User: The target is an arthropod EF-hand domain-containing protein.

Target sequence: MPPQNSTLSKDTAKVVKFDEAVLTEQQKRDVKDAFGLFDYDGKGKLKTKELKVAMRSLGFEPKREEVRKLLMDVNKENAEYLTLKDFYSIMARKFTERDVMDEIRKAFQLFDDDNTGFISLKNLKRVAEKLGEKFKDEDLQEMIEEADKDGDGVINLEEFAFIMQKTNLY

Starting minibinder: LLEKFEDIIDNSKSPEELEANLKALMREYIEAIRTTEDSEEKSELIEELWSVIAFILQLRYFARNGGGGGRFFRRRRRRRRR

Modelled complex:
Amino acid sequence: MPPQNSTLSKDTAKVVKFDEAVLTEQQKRDVKDAFGLFDYDGKGKLKTKELKVAMRSLGFEPKREEVRKLLMDVNKENAEYLTLKDFYSIMARKFTERDVMDEIRKAFQLFDDDNTGFISLKNLKRVAEKLGEKFKDEDLQEMIEEADKDGDGVINLEEFAFIMQKTNLY
Amino acid sequence: LLEKFEDIIDNSKSPEELEANLKALMREYIEAIRTTEDSEEKSELIEELWSVIAFILQLRYFARNGGGGGRFFRRRRRRRRR
């Protein structure tokens, strides 16, 4: 029960904590297995130099700069080895990022039910009908205008993703 | 309203109750958007409404197909269950 910072709006909060609790059981097994491929002597250590290759075995292709940032996030920027816990933290972040985009893409497809690649006023009207709600066209049009950065009257995946991530619910 | 959204997610007892509560929340967002004069506040309300609608659609898809539900939805429930 952390005090919500209602009195202390201090965010020297360190690195946002990602741990194995955010991973599915299958993801936990995959991460552990990948770590084990590089833990040659079974002492629970992964060479920092091999982090990129270990991540590649899990389907990620991080750039050198990203690898450095990931190491900074677990306070191992200059360390020679990573523990399994460090690797879980790194992969929890990476899987969460990918999972969020997958969720957003799935949500987009639920709006774009005619697969045009865009959310249109027509799509929103059908959504409202499916939900049994009576929205005025003006309300729906206002929603589109807020999201529509290029002014073409529809919303693409990039614009949709921006809104979804901005509310911190995804 | 965002706190109310979180409260509904945490405290609804069934998928049916959750959906009904979220639909009521949708109506609250529409009314707030219509009455808000501050453009920045209105923009935030519209963005939040997008998220509420998306959540309801995912909830219905998950219930109909029995899997592939939103990560957000599962994470909230698991945290509460511990």

Advisor: All structures and binding effects described here come from computational prediction, not from experiment.

User: What happens to the binder with valine in place of Trp50, threonine in place of Ser51 and tyrosine in place of Arg78?

Advisor: The modelled interaction gets weaker. Trp50 fills a hydrophobic pocket that includes the target's Phe111, Leu124, Met143, Phe160 and Ile163. Valine reaches only the last two, probably leaving a cavity, while Thr51 loses serine's hydrogen bond to target Thr167. The starting design remains the template, the best design so far, until a variant outranks it.

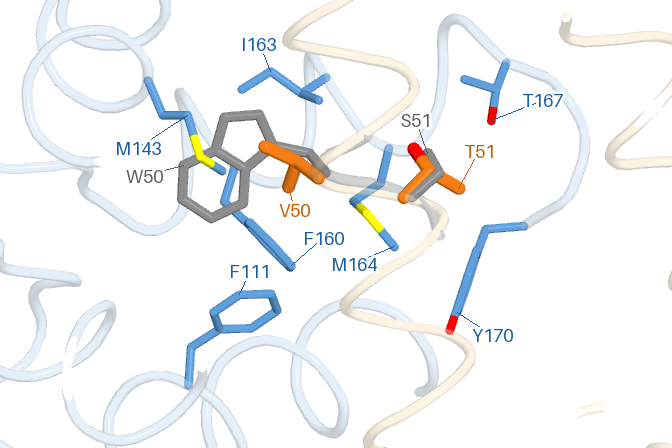
Valine at 50 and threonine at 51 near Phe111, Met143 and Thr167, with old side chains gray, new ones orange and target residues blue. In every panel, a dashed line is a polar contact in that particular model; the text follows the consensus of the predictions, so the two can differ.

User: And tyrosine in place of Glu6, leucine in place of Ile30 and isoleucine in place of Phe55?

Advisor: This variant ranks higher and becomes the template. Unlike glutamate, Tyr6 engages the target's tail, lying against Leu169 and hydrogen bonding to the Thr167 backbone. Leu30 adds target Asp139 to its Phe135 contact, and Ile55 sits more closely against target Tyr170. Any of them could contribute.

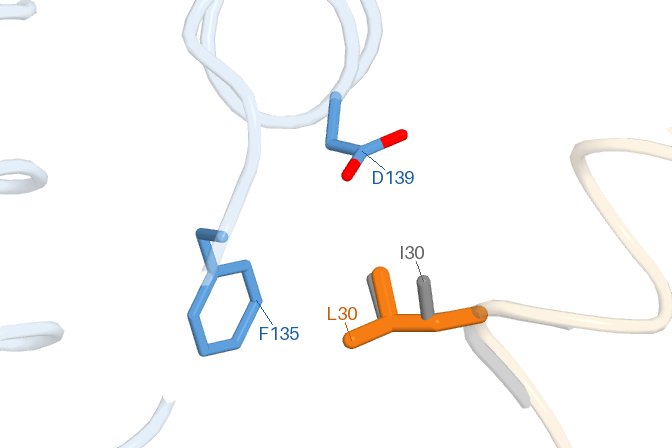
Leucine at 30 beside target Phe135 and Asp139.

User: What about leucine in place of Phe5, arginine in place of Glu47 and glutamate in place of Ile53?

Advisor: The ranking holds steady. Arg47 switches its salt bridge from target Lys166 to Glu146, and Leu5 still meets target Leu169. Glu53 puts a charge against the target's Phe111 and Met143, normally a costly move; the contacts don't explain why it is tolerated.

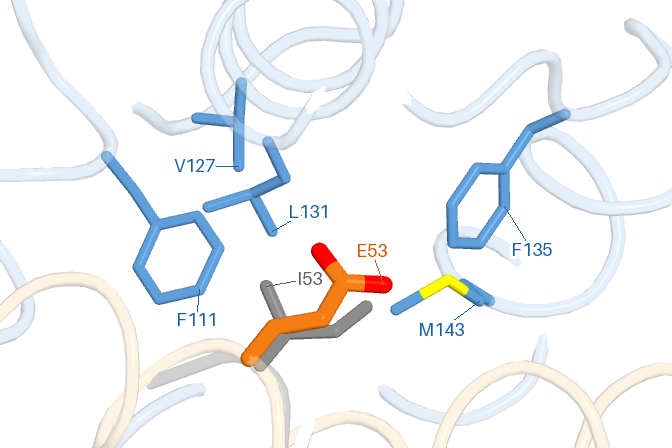
Glutamate at 53 among target Phe111, Leu131, Phe135 and Met143.

User: Suppose we put arginine in place of Leu2, valine in place of Met26 and glutamine in place of Arg82?

Advisor: The modelled interaction is essentially unchanged, though the binder sits differently. Arg2 gains a hydrogen bond to the target's Thr167 backbone. The shorter Val26 keeps target Phe135 but lets go of Leu131 and Glu133.

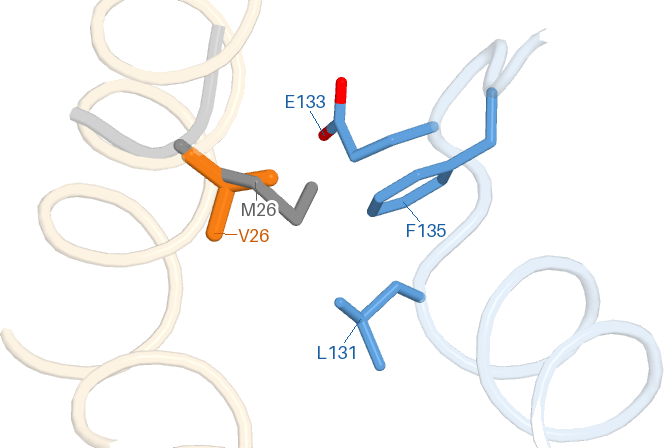
Valine at 26 with target Leu131, Glu133 and Phe135.

User: How about lysine in place of Leu30, leucine in place of Ala54 and lysine in place of Arg79?

Advisor: That ranks lower. Alanine at 54 nestles against target Phe111; leucine also reaches Ala107 and Tyr170, while neighbouring Ile55 loses Tyr170, which suggests crowding. Lys30 trades target Asp139 for the Lys134 backbone, so the cause isn't isolated.

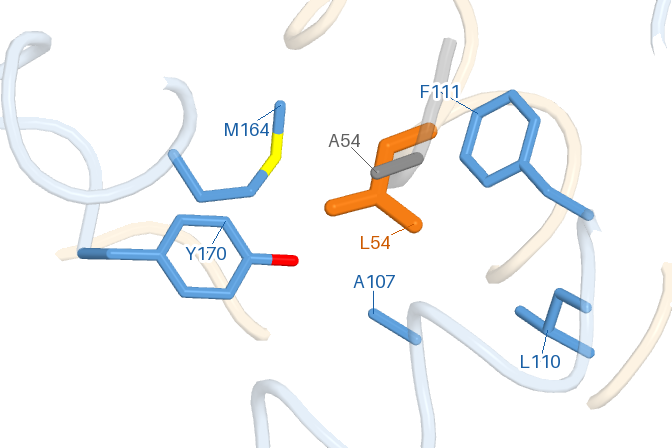
Leucine at 54 near target Ala107, Phe111 and Tyr170.

User: What of tyrosine in place of Arg34, leucine in place of Arg60 and histidine in place of Arg82?

Advisor: It ranks level with the template, in an altered position. The salt bridge from 34 to target Asp139 goes, as does the hydrogen bond from 60 to the target's Lys130 backbone. Removing Arg34's repulsion with target Lys136 may compensate.

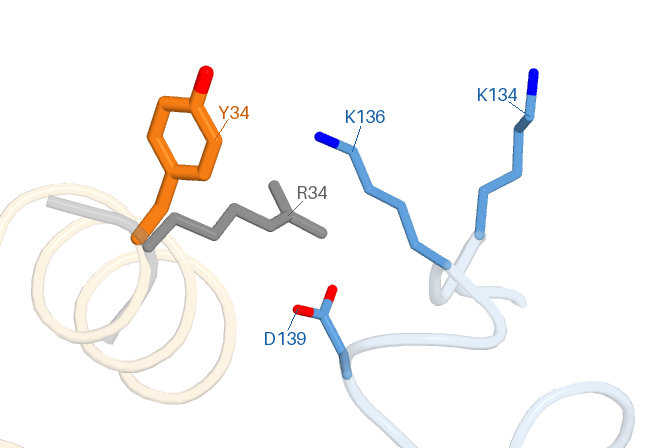
Tyrosine at 34 near target Lys134, Lys136 and Asp139.

User: And valine in place of Met26, isoleucine in place of Ser51 and leucine in place of Arg76?

Advisor: The modelled interaction gets stronger, and all three mutations enter the template. Ile51 exchanges serine's hydrogen bond for nonpolar contact with the target's Met164, Thr167 and Tyr170. Leu76 reaches target Leu169, where arginine had no lasting partner. Val26, which again releases target Leu131, appeared earlier without a gain, so covering the hydrophobic tail is the likelier explanation.

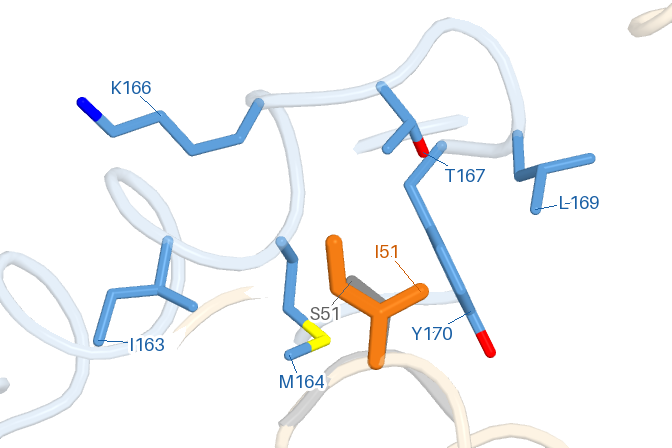
Isoleucine at 51 near target Met164, Thr167 and Tyr170.

User: What about arginine in place of Leu2, alanine in place of Lys23 and glutamine in place of Arg82?

Advisor: The rank hardly moves. The original residues only graze the target, at Thr167, Glu133 and Asn168 for example, so there is probably little to lose.

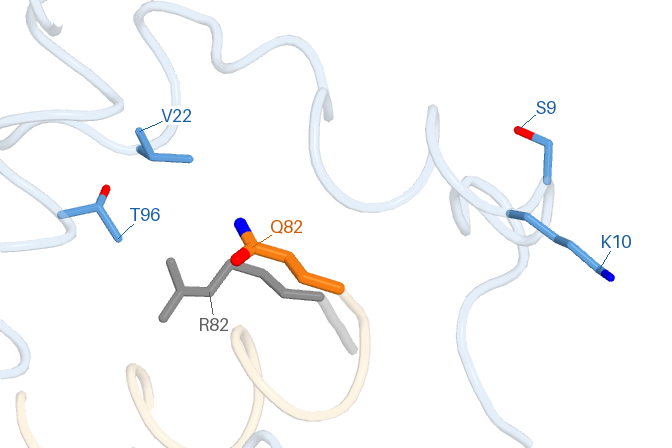
Glutamine at 82 with target Ser9, Lys10, Val22 and Thr96.

User: Next, valine in place of Ile9, tyrosine in place of Phe72 and lysine in place of Arg77?

Advisor: The modelled interaction stays similar. Val9 retains target Leu169. Tyr72's hydroxyl allows a hydrogen bond to target Tyr170, but the binder's Gln58 loses its packing against that ring, perhaps cancelling the benefit.

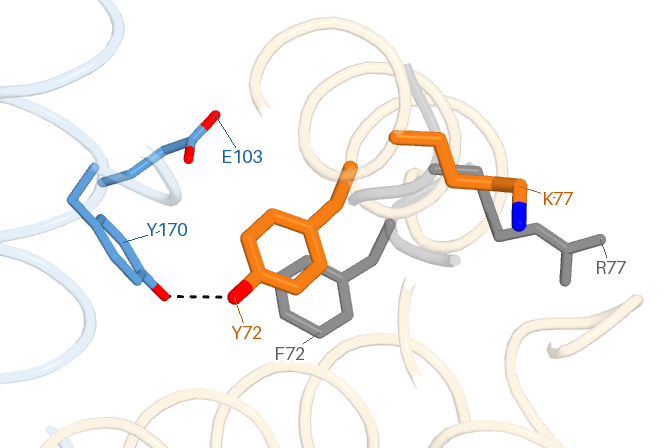
Tyrosine at 72 and lysine at 77, with target Glu103 and Tyr170.

User: What follows from isoleucine in place of Val26, glycine in place of Ala54 and isoleucine in place of Leu57?

Advisor: No real change in rank. Ile26 keeps valine's partners, Gly54 loosens contact with target Phe111 and Met164, and Ile57 loses target Val127 while holding Leu110 and Phe111. Position 54 seems to accept shrinking more readily than growing.

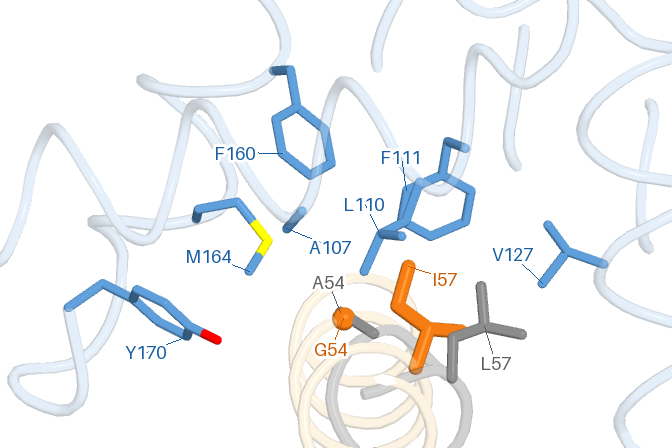
Isoleucine at 57 and glycine at 54 near target Leu110, Phe111, Val127 and Met164.

User: And valine in place of Ser43, leucine in place of Ile51 and glutamine in place of Arg79?

Advisor: This variant ties with the template. Leu51 still covers target Met164 and Thr167, though not Tyr170. The hydrogen bond from 43 to target Glu146 and the salt bridge from 79 to target Glu103 disappear, so neither looks essential.

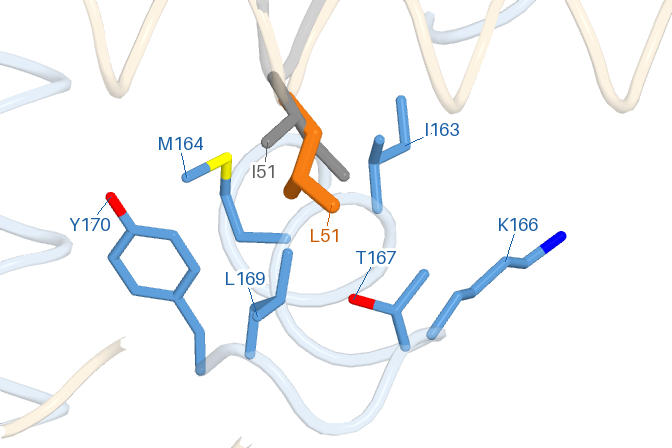
Leucine at 51 near target Met164, Thr167 and Tyr170.

User: How about tyrosine in place of Leu30, phenylalanine in place of Gln58 and serine in place of Arg79?

Advisor: The modelled interaction is comparable. Tyr30 adds hydrogen bonds to target Asp139 and the Lys136 backbone. Phe58 leaves the target's Ala107, Leu110 and Tyr170 for Glu103 and Lys106, and Ser79 cannot form arginine's salt bridge. Gains and losses may balance.

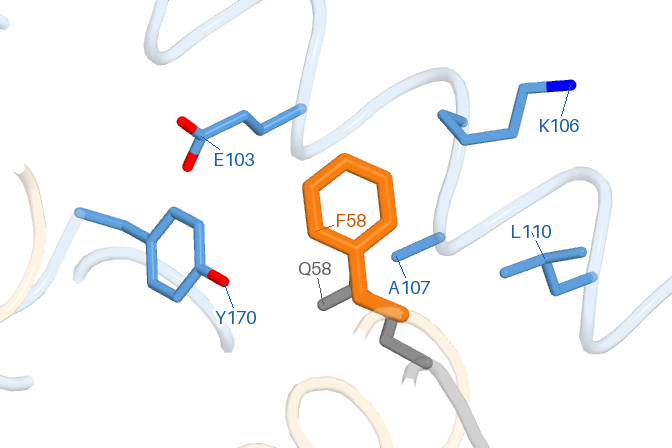
Phenylalanine at 58 with target Glu103, Lys106, Ala107, Leu110 and Tyr170.

User: What about lysine in place of Leu2, leucine in place of Tyr6 and lysine in place of Leu30?

Advisor: It ranks neither higher nor lower. Leu6 slackens contact with target Leu169, while Lys30 keeps target Phe135 and forms a salt bridge with Glu133. Lysine's tolerance here points toward Leu54 as the earlier problem.

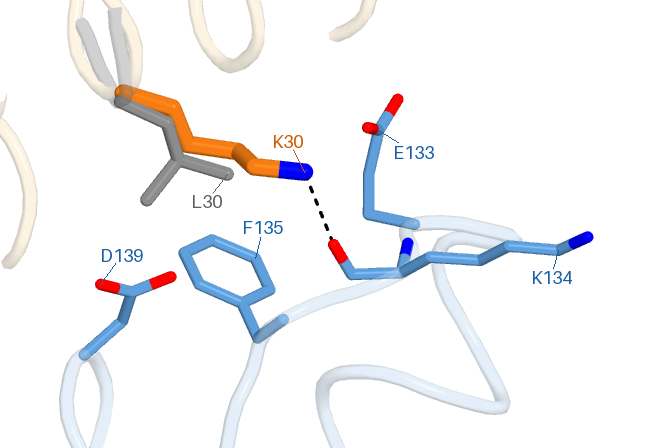
Lysine at 30 near target Glu133, Lys134 and Phe135.

User: And threonine in place of Lys23, leucine in place of Ile55 and isoleucine in place of Leu57?

Advisor: The ranking is much the same. Leu55 preserves contact with target Tyr170, and Ile57 again drops only target Val127. Both sites appear to accept either hydrophobic isomer.

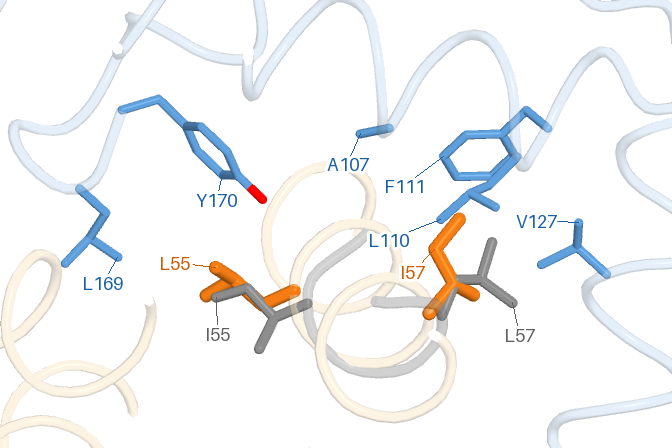
Isoleucine at 57 and leucine at 55 near target Leu110, Phe111, Val127 and Tyr170.

User: Suppose we use valine in place of Phe5, leucine in place of Asn11 and methionine in place of Lys42?

Advisor: The modelled interaction holds steady. Val5 only brushes target Leu169, but the binder's Ile51 picks it up. Uncharged Met42 forfeits the salt bridge to target Glu142, apparently at little cost.

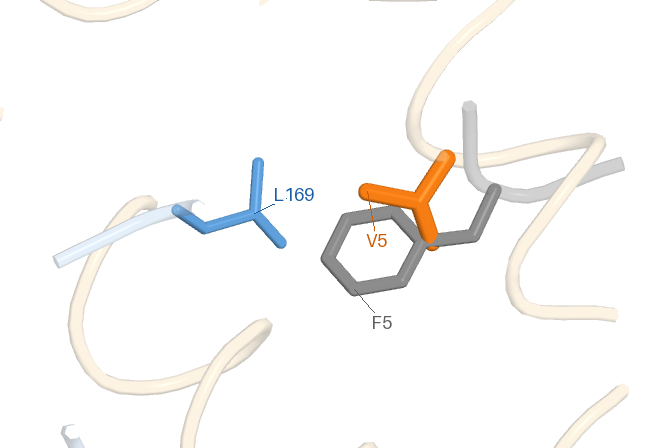
Valine at 5 near target Leu169.

User: What of glutamine in place of Arg27, glutamine in place of Arg34 and tyrosine in place of Arg81?

Advisor: These leave the rank about where it was. Gln27 turns a salt bridge with target Glu133 into a hydrogen bond. Gln34 sheds both attraction to target Asp139 and repulsion from Lys136. Water probably screens these charges, limiting their value.

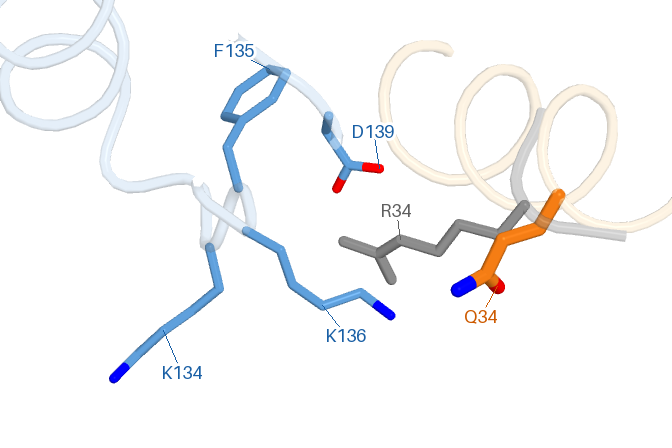
Glutamine at 34 near target Lys136 and Asp139.

User: And isoleucine in place of Leu30, threonine in place of Gln58 and leucine in place of Phe72?

Advisor: The modelled interaction changes little. Ile30 keeps target Phe135, and position 72 remains marginal. The shorter Thr58 loses the hydrogen bond to target Tyr170 and only skims Ala107 and Leu110, so glutamine seems replaceable.

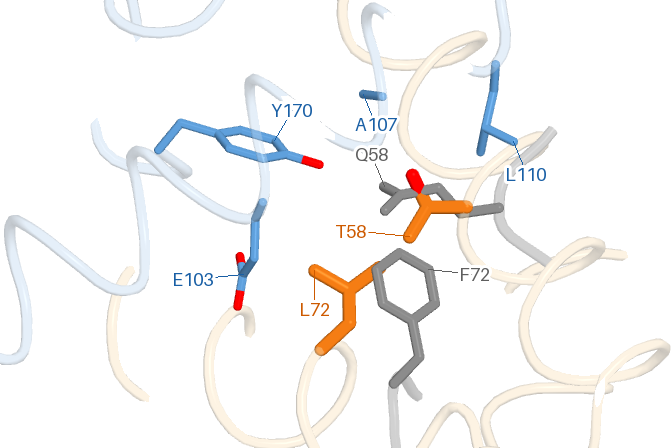
Threonine at 58 and leucine at 72 with target Glu103, Ala107, Leu110 and Tyr170.

User: What about isoleucine in place of Gln58, tyrosine in place of Arg75 and isoleucine in place of Arg79?

Advisor: The modelled interaction gets weaker. Both arginines lose their salt bridges to target Glu103, and Ile58 and Ile55 lose target Tyr170. Other replacements at 58 and 79 were tolerated with Arg75 present, so removing both charges may matter, though no variant isolates that.

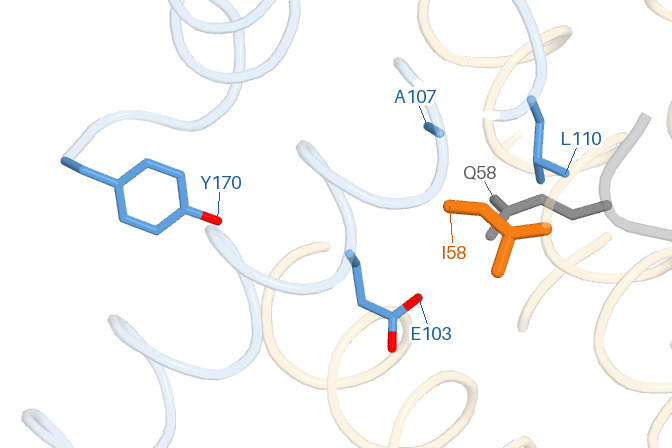
Isoleucine at 58 near target Glu103, Ala107, Leu110 and Tyr170.

User: Which design ranks highest overall, and what does this target want?

Advisor: The current template does, with a confidently predicted interface. It carries the new Tyr6, Val26, Leu30, Ile51, Ile55 and Leu76.

Final sequence: LLEKFYDIIDNSKSPEELEANLKALVREYLEAIRTTEDSEEKSELIEELWIVIAIILQLRYFARNGGGGGRFFRRLRRRRRR

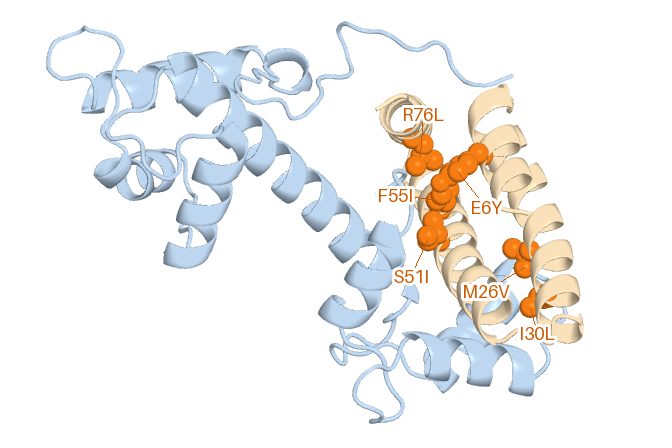
The final complex, with the target pale blue, the binder pale orange and side chains differing from the start as orange spheres.

The predictions favor a hydrophobic face on the binder's third helix: tryptophan at 50 in the target pocket lined by Phe111, Met143 and Phe160, a small residue at 54, and leucine or isoleucine at 57 against target Leu110 and Phe111. They also favor covering the target's Met164, Leu169 and Tyr170 with aliphatic side chains at 51, 55 and 76, alongside Tyr6. Binder positions 26 and 30 meet target Phe135 with varied side chains, and most peripheral salt bridges look negotiable.

With the caution that mutations always came in groups, the predictions argue against shrinking Trp50, adding bulk at 54, or removing both arginines that pair with target Glu103.